# Redesigning an antibody against archaeal ribosomal protein eL18

The target is large ribosomal subunit protein eL18, from Archaea: MSLKRINRKSNSELVKAITNLKDASRKNEAPLWRSVAVRLEGPSQNWPSVNISKLEYNVDKNSKVVIPGKLLGAGTITKKMTVTAYSFSQSAVEKIEAAGGKCLSYSDFIKSNPKGTNVMVIG

The starting antibody Fv, numbered sequentially along each chain: VH: QVQLVESGGGLIQPGGSLRLSCAASGFDIDDFAMSWVRQAPGKGLEWVSVIQEEGNTNYADSVKGRFTISRDNSKNTLYLQMNSLRAEDTAVYYCARKSSFRPTLSYWGQGTLVTVSS VL: QSALTQPPSASGSPGQSVTISCTGTSSDDDLLDYVSWYQQHPGKAPKLMIYEVSNRRSGVPDRFSGSKSGNTASLTVSGLQAEDEADYYCSSGDKETNTYVFGGGTKLTVL

Co-folded model of the target and the binder:
């Protein structure tokens, strides 16, 4: 069922990302990664587009954030956090890193937090 | 705000040893890959060494076996132990922090001068 | 003997454009995918200007632009100003090893 949905996507990089998230969910017994993958299988117009300002307002410093979509760079951020998303705008990465935080691909985030423990899902 | 401040440079004879320090603020030193980059007087930039987030290290061939990169997370400080120093090691030594997402050196200290003279 | 080759100097008059090249000498086609450009004034630390070929760091004037064609990356400085007189270094990083190679540097003179 979900494999047939992913095969309707024309973007080979998106197909790889979804497949890798589902594999990571099974390998690590971590349902979070499958839930992110399922959201990315939906229409891209339904993906969250989260701005820096939403993170500053809603997320405590030193938090780990999972965005099943895009991080965009509008606003200011002073809190250190680690953020993983499908994609990041250039300004989003710069602002997160200037506050001492990290922007990670899903695969890199999973390497350091394979079960997705103590994360906030935004979006 | 992110800051990097190097110290420990000075004048040393060939064959001597020095340890450089790079005090970090505004971030935790073990959250980012950290590098040393040097610049001989009137010359270009040369990458020297890296310590990655997980602690793995790598070195330029010119310093392998003589230099050791390390860090002390409780002091939030990066180190470069330089042994068996040679005249060609004379340079300004910078510490630099890698971007978490891209292989670029986005923050640099002001550098510390090491002079190796007989 | 860097894997990245830059001309040792470049010059232009105020208001003109200058392009500084950075050519890969290895067979590694990925060498230039992560090219960065650093500006260095005398006595100062290098400053990251451009990353990932063409992305301007926040605060860098839009008269600085980067591009890539084949095995050559380019930094173009348009509308030259006196403060643009500096050394410019291209660099490429290996994202697996976090090791770096720098070009030999280009001294830009504003005439």
């Amino acid at each position: 069922m979900s494999l047939k949905r992913i095969n309707r996507k024309s973007n080979s990089e998106l197909v790889k990302a979804i497949t890798n998230l589902k594999d990571a969910s099974r390998k690590n017994e971590a349902p979070l990664w499958r839930s992110v993958a399922v959201r990315l299988e939906g229409p891209s117009q339904n993906w969250p587009s989260v701005n820096i300002s939403k993170l500053e307002y809603n997320v405590d410093k030193n938090s780990k954030v999972v965005i099943p979509g895009k991080l965009l760079g509008a606003g200011t951020i002073t809190k250190k956090m680690t953020v993983t998303a499908y994609s990041f705008s250039q300004s989003a990465v710069e602002k997160i890193e200037a506050a001492g935080g990290k922007c990670l691909s899903y695969s890199d985030f999973i390497k350091s937090n394979p079960k997705g423990t103590n994360v906030m899902v935004i979006g | 705000q992110v800051q990097l401040v190097e110290s420990g440079g000075g004048l040393i004879q060939p064959g001597g040893s020095l340890r450089l320090s790079c005090a970090a603020s505004g971030f935790d030193i073990d959250d980012f890959a950290m590098s040393w980059v040097r610049q001989a007087p009137g010359k270009g930039l040369e990458w020297v060494s890296v310590i990655q987030e997980e602690g793995n290290t790598n070195y330029a061939d010119s310093v392998k076996g003589r230099f050791t990169i390390s860090r002390d997370n409780s002091k939030n400080t990066l180190y470069l132990q330089m042994n068996s120093l040679r005249a060609e090691d004379t340079a300004v030594y910078y510490c630099a922090r890698k971007s978490s997402f891209r292989p670029t050196l986005s923050y640099w200290g002001q550098g510390t001068l090491v002079t190796v003279s007989s | 003997q860097s894997a990245l080759t830059q001309p040792p100097s470049a010059s232009g008059s105020p208001g003109q454009s200058v392009t500084i090249s950075c050519t890969g000498t290895s067979s590694d086609d990925d060498l230039l995918d992560y090219v960065s450009w650093y500006q260095q004034h005398p006595g100062k630390a290098p400053k990251l200007m451009i990353y990932e070929v063409s992305n301007r760091r926040s605060g860098v004037p839009d008269r600085f632009s980067g591009s890539k064609s084949g095995n050559t990356a380019s930094l173009t400085v348009s509308g030259l100003q006196a403060e643009d007189e500096a050394d410019y270094y291209c660099s490429s990083g290996d994202k697996e090893t976090n090791t770096y190679v720098f070009g030999g540097g280009t001294k830009l003179t504003v005439l």

All structures and binding effects described here come from computed models of the complex, and none is measured.

## The heavy-chain loops and their surroundings

Q: Do heavy-chain D31W and Y107S compromise predicted binding relative to the starting design?

A: Yes, they compromise it. Heavy-chain D31, in CDR-H1, forms salt bridges with target K80 and K102. Tryptophan packs against those lysines and G101, and its backbone hydrogen-bonds to K102, but it cannot pair with their charges. In CDR-H3, S107 loses the tyrosine's faint contact with target E97 and A98. Nearby contacts shift too, and heavy-chain F101 loses a backbone hydrogen bond to target E97. The missing salt bridges are a likely cause, though either replacement could contribute. The starting design remains the running best.

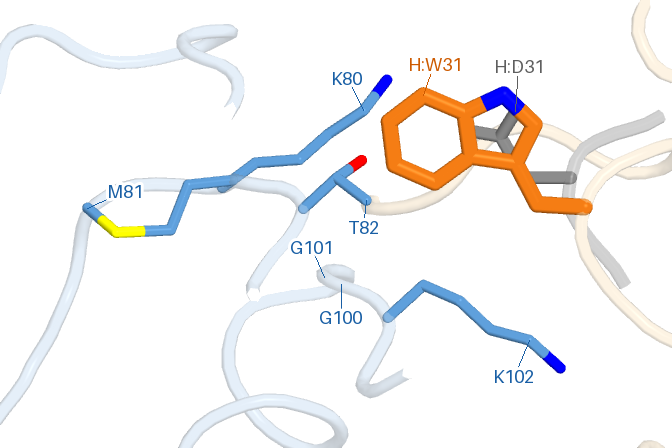
Heavy-chain D31W near target K80, G101 and K102, with the old side chain in gray, the new one in orange and target residues in blue. The close-ups each come from a single predicted structure, whose polar contacts are dashed; a bond that most other predictions lack is treated as absent in the text.

Q: So if I introduce heavy-chain F32W and S100K, does predicted binding go down?

A: Yes, it drops sharply, and the model cannot place the antibody reliably. Heavy-chain F32, in CDR-H1, rests against target G100 and K102. Heavy-chain S100, in CDR-H3, hydrogen-bonds to target E97 and the backbone of C103 while packing against K102. A larger ring may crowd this patch, and a lysine would remove the serine hydroxyl and put a positive charge near K102. Both replacements are discarded.

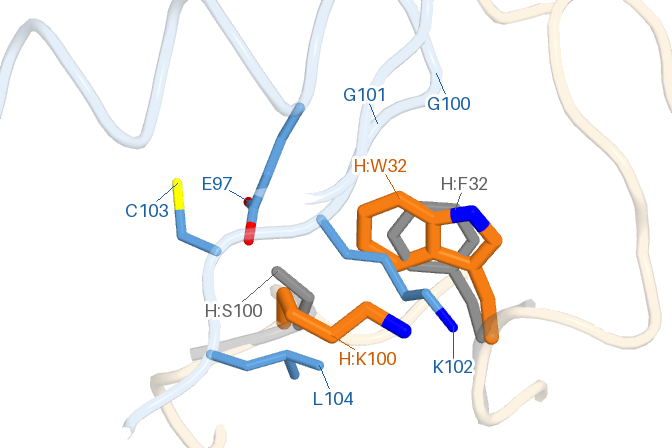
Heavy-chain F32W and S100K, laid onto the earlier design's pose, with target E97 and G100 through L104.

Q: Compare the mutant carrying heavy-chain S99Y and light-chain R56K with the running best: which is predicted to bind more tightly?

A: The running best, by a wide margin. Heavy-chain S99, in CDR-H3, hydrogen-bonds to target E97, while light-chain R56, in CDR-L2, only grazes target E94. The mutant has no dependable modelled arrangement. Lysine keeps the arginine's charge, so suspicion falls more on the tyrosine, whose hydroxyl sits much farther from the backbone than serine's.

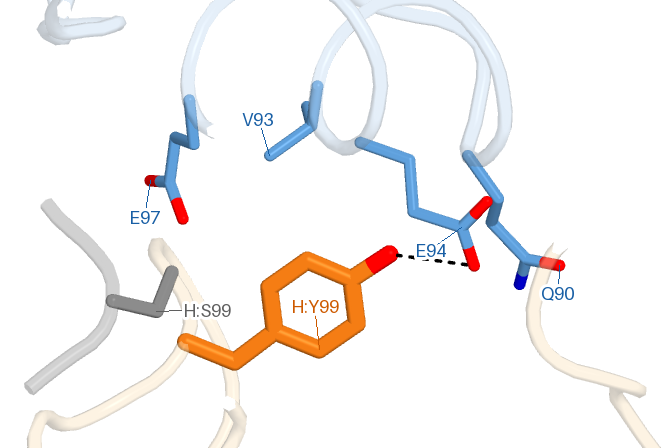
Heavy-chain S99Y with target Q90, V93, E94 and E97.

Q: Is combining heavy-chain Y107F with light-chain R57G neutral as far as predicted binding goes?

A: No, it is strongly detrimental, and the docking becomes uncertain. Heavy-chain Y107 only brushes target E97 and A98, as light-chain R57 does target E94, so direct contacts explain little. Glycine might loosen CDR-L2, and it removes a positive charge near a glutamate, but that explanation is tentative. Neither replacement is kept.

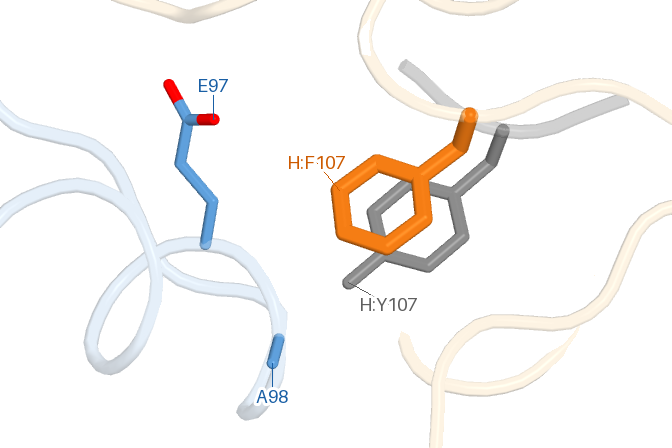
Heavy-chain Y107F with target E97 and A98.

Q: Suppose heavy-chain S99K and Y107I were present. Would the antibody be a poorer binder in the model?

A: Yes, a far poorer one, with no trustworthy placement on the target. A lysine near target E97 sounds attractive, but its long chain may not fit where serine makes a short-range hydrogen bond. Isoleucine also removes the ring beside target E97 and A98, so the blame cannot be divided. The running best stands.

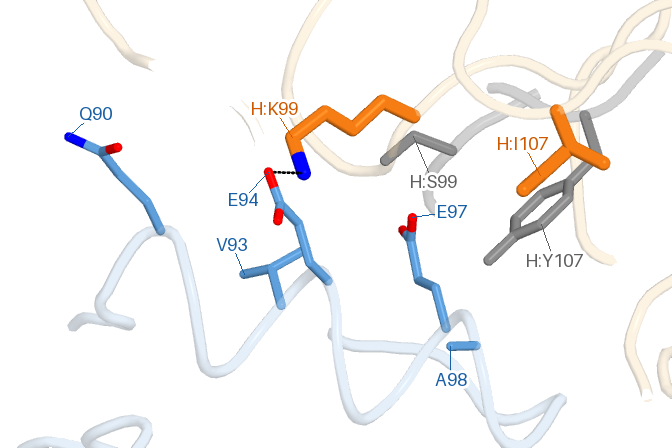
Heavy-chain S99K and Y107I with target Q90, V93, E94, E97 and A98.

Q: Do heavy-chain D28N and Y107K compromise predicted binding relative to the running best?

A: Yes, severely, and the modelled complex is no longer reliable. Heavy-chain D28, in CDR-H1, makes a salt bridge with target K80. Asparagine has nearly the same shape but no charge, which again suggests that the target's lysines favor acidic partners. The lysine replacing the lightly engaged heavy-chain Y107 could also be responsible. Both are set aside.

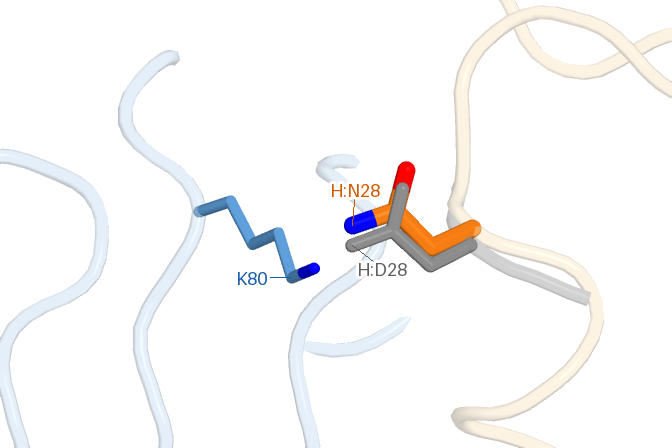
Heavy-chain D28N, laid onto the earlier design's pose, with target K80.

Q: So if I introduce only heavy-chain S99V, does predicted binding go down?

A: Yes, it drops steeply, and the model settles on no convincing complex. Here the effect belongs to one replacement. Valine is only modestly larger than serine, but it is branched and cannot offer a side-chain hydrogen bond to target E97. The position seems to need the hydroxyl, the small size, or both, and S99 stays.

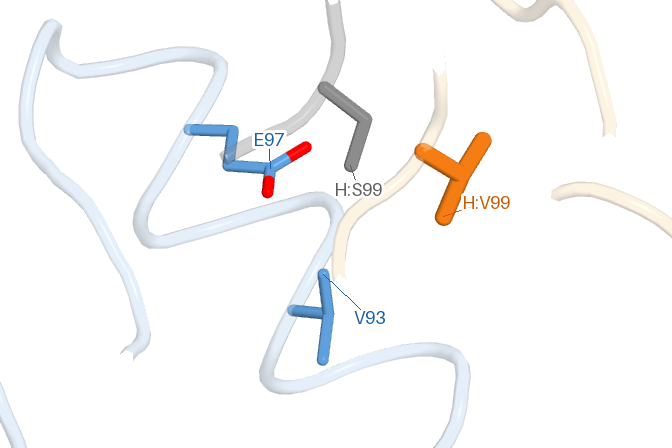
Heavy-chain S99V with target V93 and E97.

## Along the target helix, from Q90 to G100

Q: Compare the mutant carrying light-chain Y51N and N55L with the running best: which is predicted to bind more tightly?

A: The mutant, by a wide margin. Light-chain Y51, a framework residue, hydrogen-bonds to target E94, and light-chain N55, in CDR-L2, hydrogen-bonds to and packs against target Q90. Both new side chains merely skim Q90, and heavy-chain F27 also loses its packing on target G100. These losses do not explain the gain. Perhaps removing the bulky tyrosine lets the light chain sit more comfortably against the helix, but neither replacement is tested alone. Both are carried forward in the new running best.

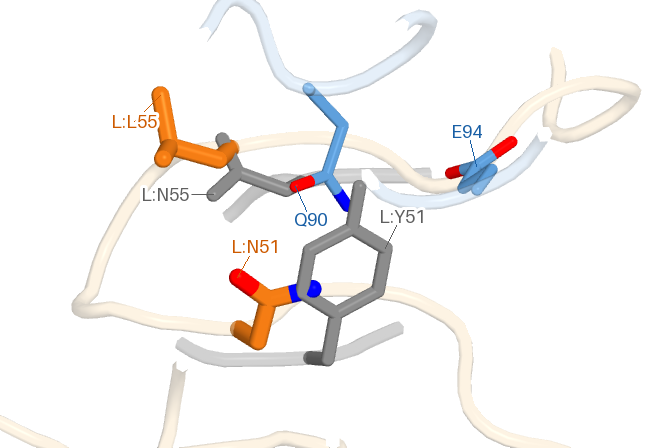
Light-chain Y51N and N55L with target Q90 and E94.

Q: Is combining heavy-chain G26A with S99W neutral as far as predicted binding goes?

A: No, it is highly detrimental. In CDR-H1, alanine grazes target A99 and G100 just as glycine does. Tryptophan spreads across target Q90, V93, E94 and E97 but gives up the serine's hydrogen bond to E97. Heavy-chain F27 takes over from F32 against target G100, and light-chain L55 packs on target Q90. The extra packing apparently cannot substitute for a small, well-placed hydroxyl, although the alanine may also matter. The running best is unchanged.

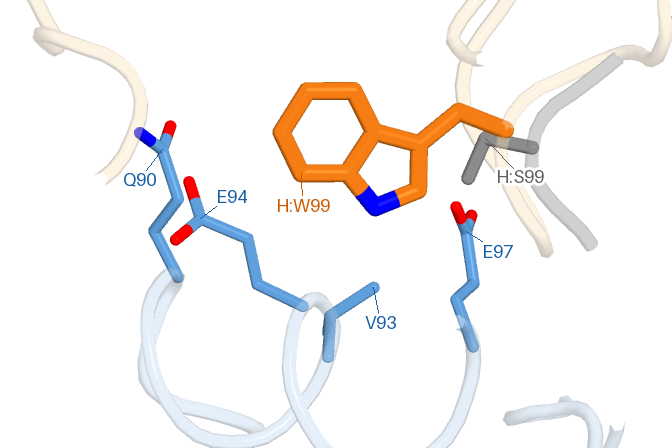
Heavy-chain S99W with target Q90, V93, E94 and E97.

Q: Suppose light-chain N51Y and R57P were present. Would the antibody be a poorer binder in the model?

A: Yes, a much poorer one, whose position on the target is uncertain. In the running best, light-chain N51 lightly touches target Q90 and light-chain R57 packs against target E94. The mutant restores the bulky tyrosine and swaps the arginine for a proline, which could distort CDR-L2. Either could account for the drop, and neither is kept.

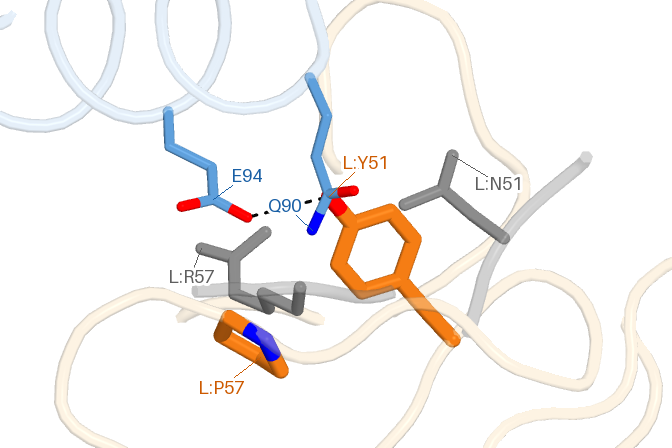
Light-chain N51Y and R57P with target Q90 and E94.

Q: Do heavy-chain F27H and light-chain S58V compromise predicted binding relative to the running best?

A: Yes, they compromise it. In CDR-H1, histidine keeps the phenylalanine's marginal contact with target G100. In the running best, light-chain S58 of CDR-L2 hydrogen-bonds to target E94 through both backbone and side chain. Valine keeps the backbone bond and packs against target S91 and E94, but lacks the hydroxyl. Trading a polar partner for a nonpolar one beside a glutamate is a plausible cause, though not an isolated one. The mutant is dropped.

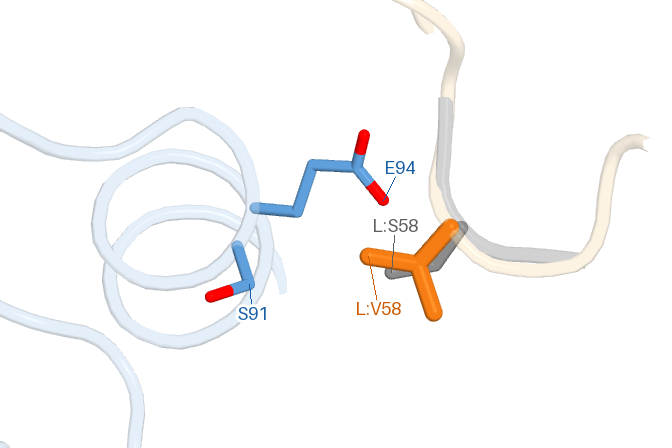
Light-chain S58V with target S91 and E94.

## CDR-H3 and the surface around target V93

Q: So if I introduce heavy-chain F101Y and T104V, does predicted binding go down?

A: No, it goes up. Heavy-chain F101 lies against target F88, V93, C103, L104 and S105, and tyrosine keeps that largely hydrophobic packing apart from S105. Heavy-chain position 104 has no lasting target contact as either threonine or valine. The contacts leave the gain unexplained, and an effect on loop shape is only a possibility. Both replacements enter the running best.

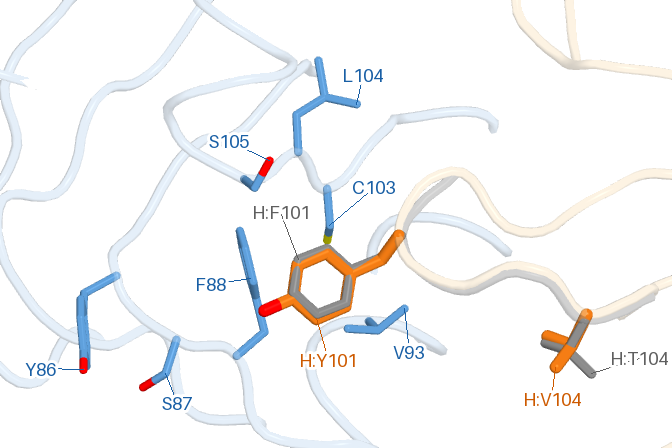
Heavy-chain F101Y and T104V with target Y86 through F88, V93 and C103 through S105.

Q: Compare the heavy-chain R102Y mutant with the running best: which is predicted to bind more tightly?

A: The mutant. The arginine has no persistent contact with the target, whereas tyrosine packs against target Q90 and V93 and hydrogen-bonds to Q90. Its ring and polar hydroxyl seem well suited to a spot where a valine lies beside a glutamine. This replacement earns the credit alone and joins the running best.

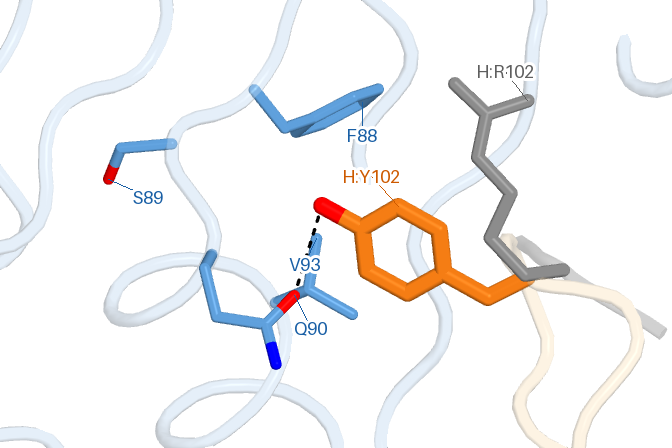
Heavy-chain R102Y with target F88, S89, Q90 and V93.

Q: Is combining heavy-chain S99Y with Y107I neutral as far as predicted binding goes?

A: No, it is very detrimental, and the model again finds no reliable fit. Heavy-chain S99 still hydrogen-bonds to target E97 in the running best, while heavy-chain Y107 only brushes target A98. The result agrees with every other replacement tried at position 99, though the isoleucine may contribute. Neither change is kept.

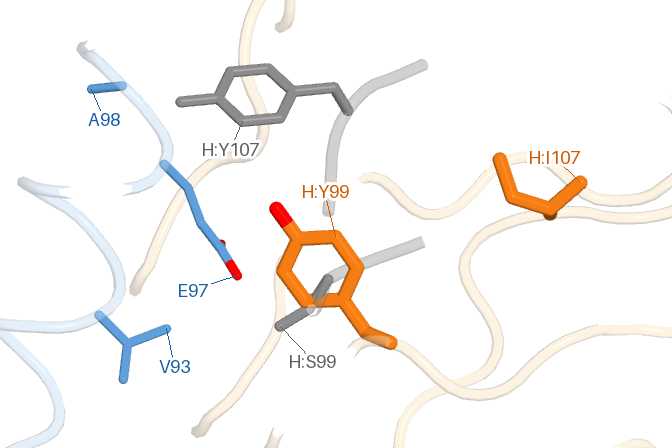
Heavy-chain S99Y and Y107I with target V93, E97 and A98.

## What the predictions favor

The best design overall carries light-chain Y51N and N55L with heavy-chain F101Y, R102Y and T104V. Its modelled interface is confident, and it is predicted to bind far better than the starting design.

Its sequence is: VH: QVQLVESGGGLIQPGGSLRLSCAASGFDIDDFAMSWVRQAPGKGLEWVSVIQEEGNTNYADSVKGRFTISRDNSKNTLYLQMNSLRAEDTAVYYCARKSSYYPVLSYWGQGTLVTVSS VL: QSALTQPPSASGSPGQSVTISCTGTSSDDDLLDYVSWYQQHPGKAPKLMINEVSLRRSGVPDRFSGSKSGNTASLTVSGLQAEDEADYYCSSGDKETNTYVFGGGTKLTVL

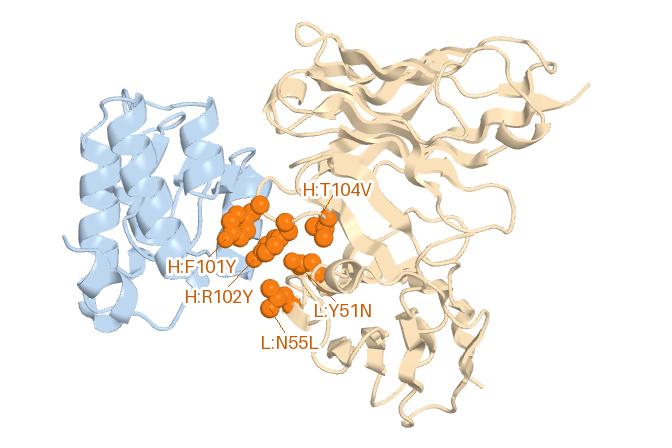
The whole final complex, with the target in pale blue, the antibody in pale orange and the side chains that differ from the start as orange spheres.

At target E97, the predictions favor small hydrogen-bonding side chains, heavy-chain S99 and S100, with heavy-chain R97 bonding to the target backbone. Target K80 and K102 appear to want acidic partners, heavy-chain D28 and D31, with heavy-chain F32 packed alongside. Aromatic rings suit the surface around target F88, Q90 and V93, where heavy-chain Y101 and Y102 sit. On the light chain, the favored combination is N51, which hydrogen-bonds to target Q90 in the final model, together with L55, while R57 and S58 meet target E94.

The predictions argue most clearly against a larger or nonpolar side chain at heavy-chain position 99. On evidence from paired replacements only, they also discourage neutralizing the CDR-H1 aspartates, enlarging heavy-chain F32 or S100, and replacing heavy-chain Y107 or light-chain R57 or S58.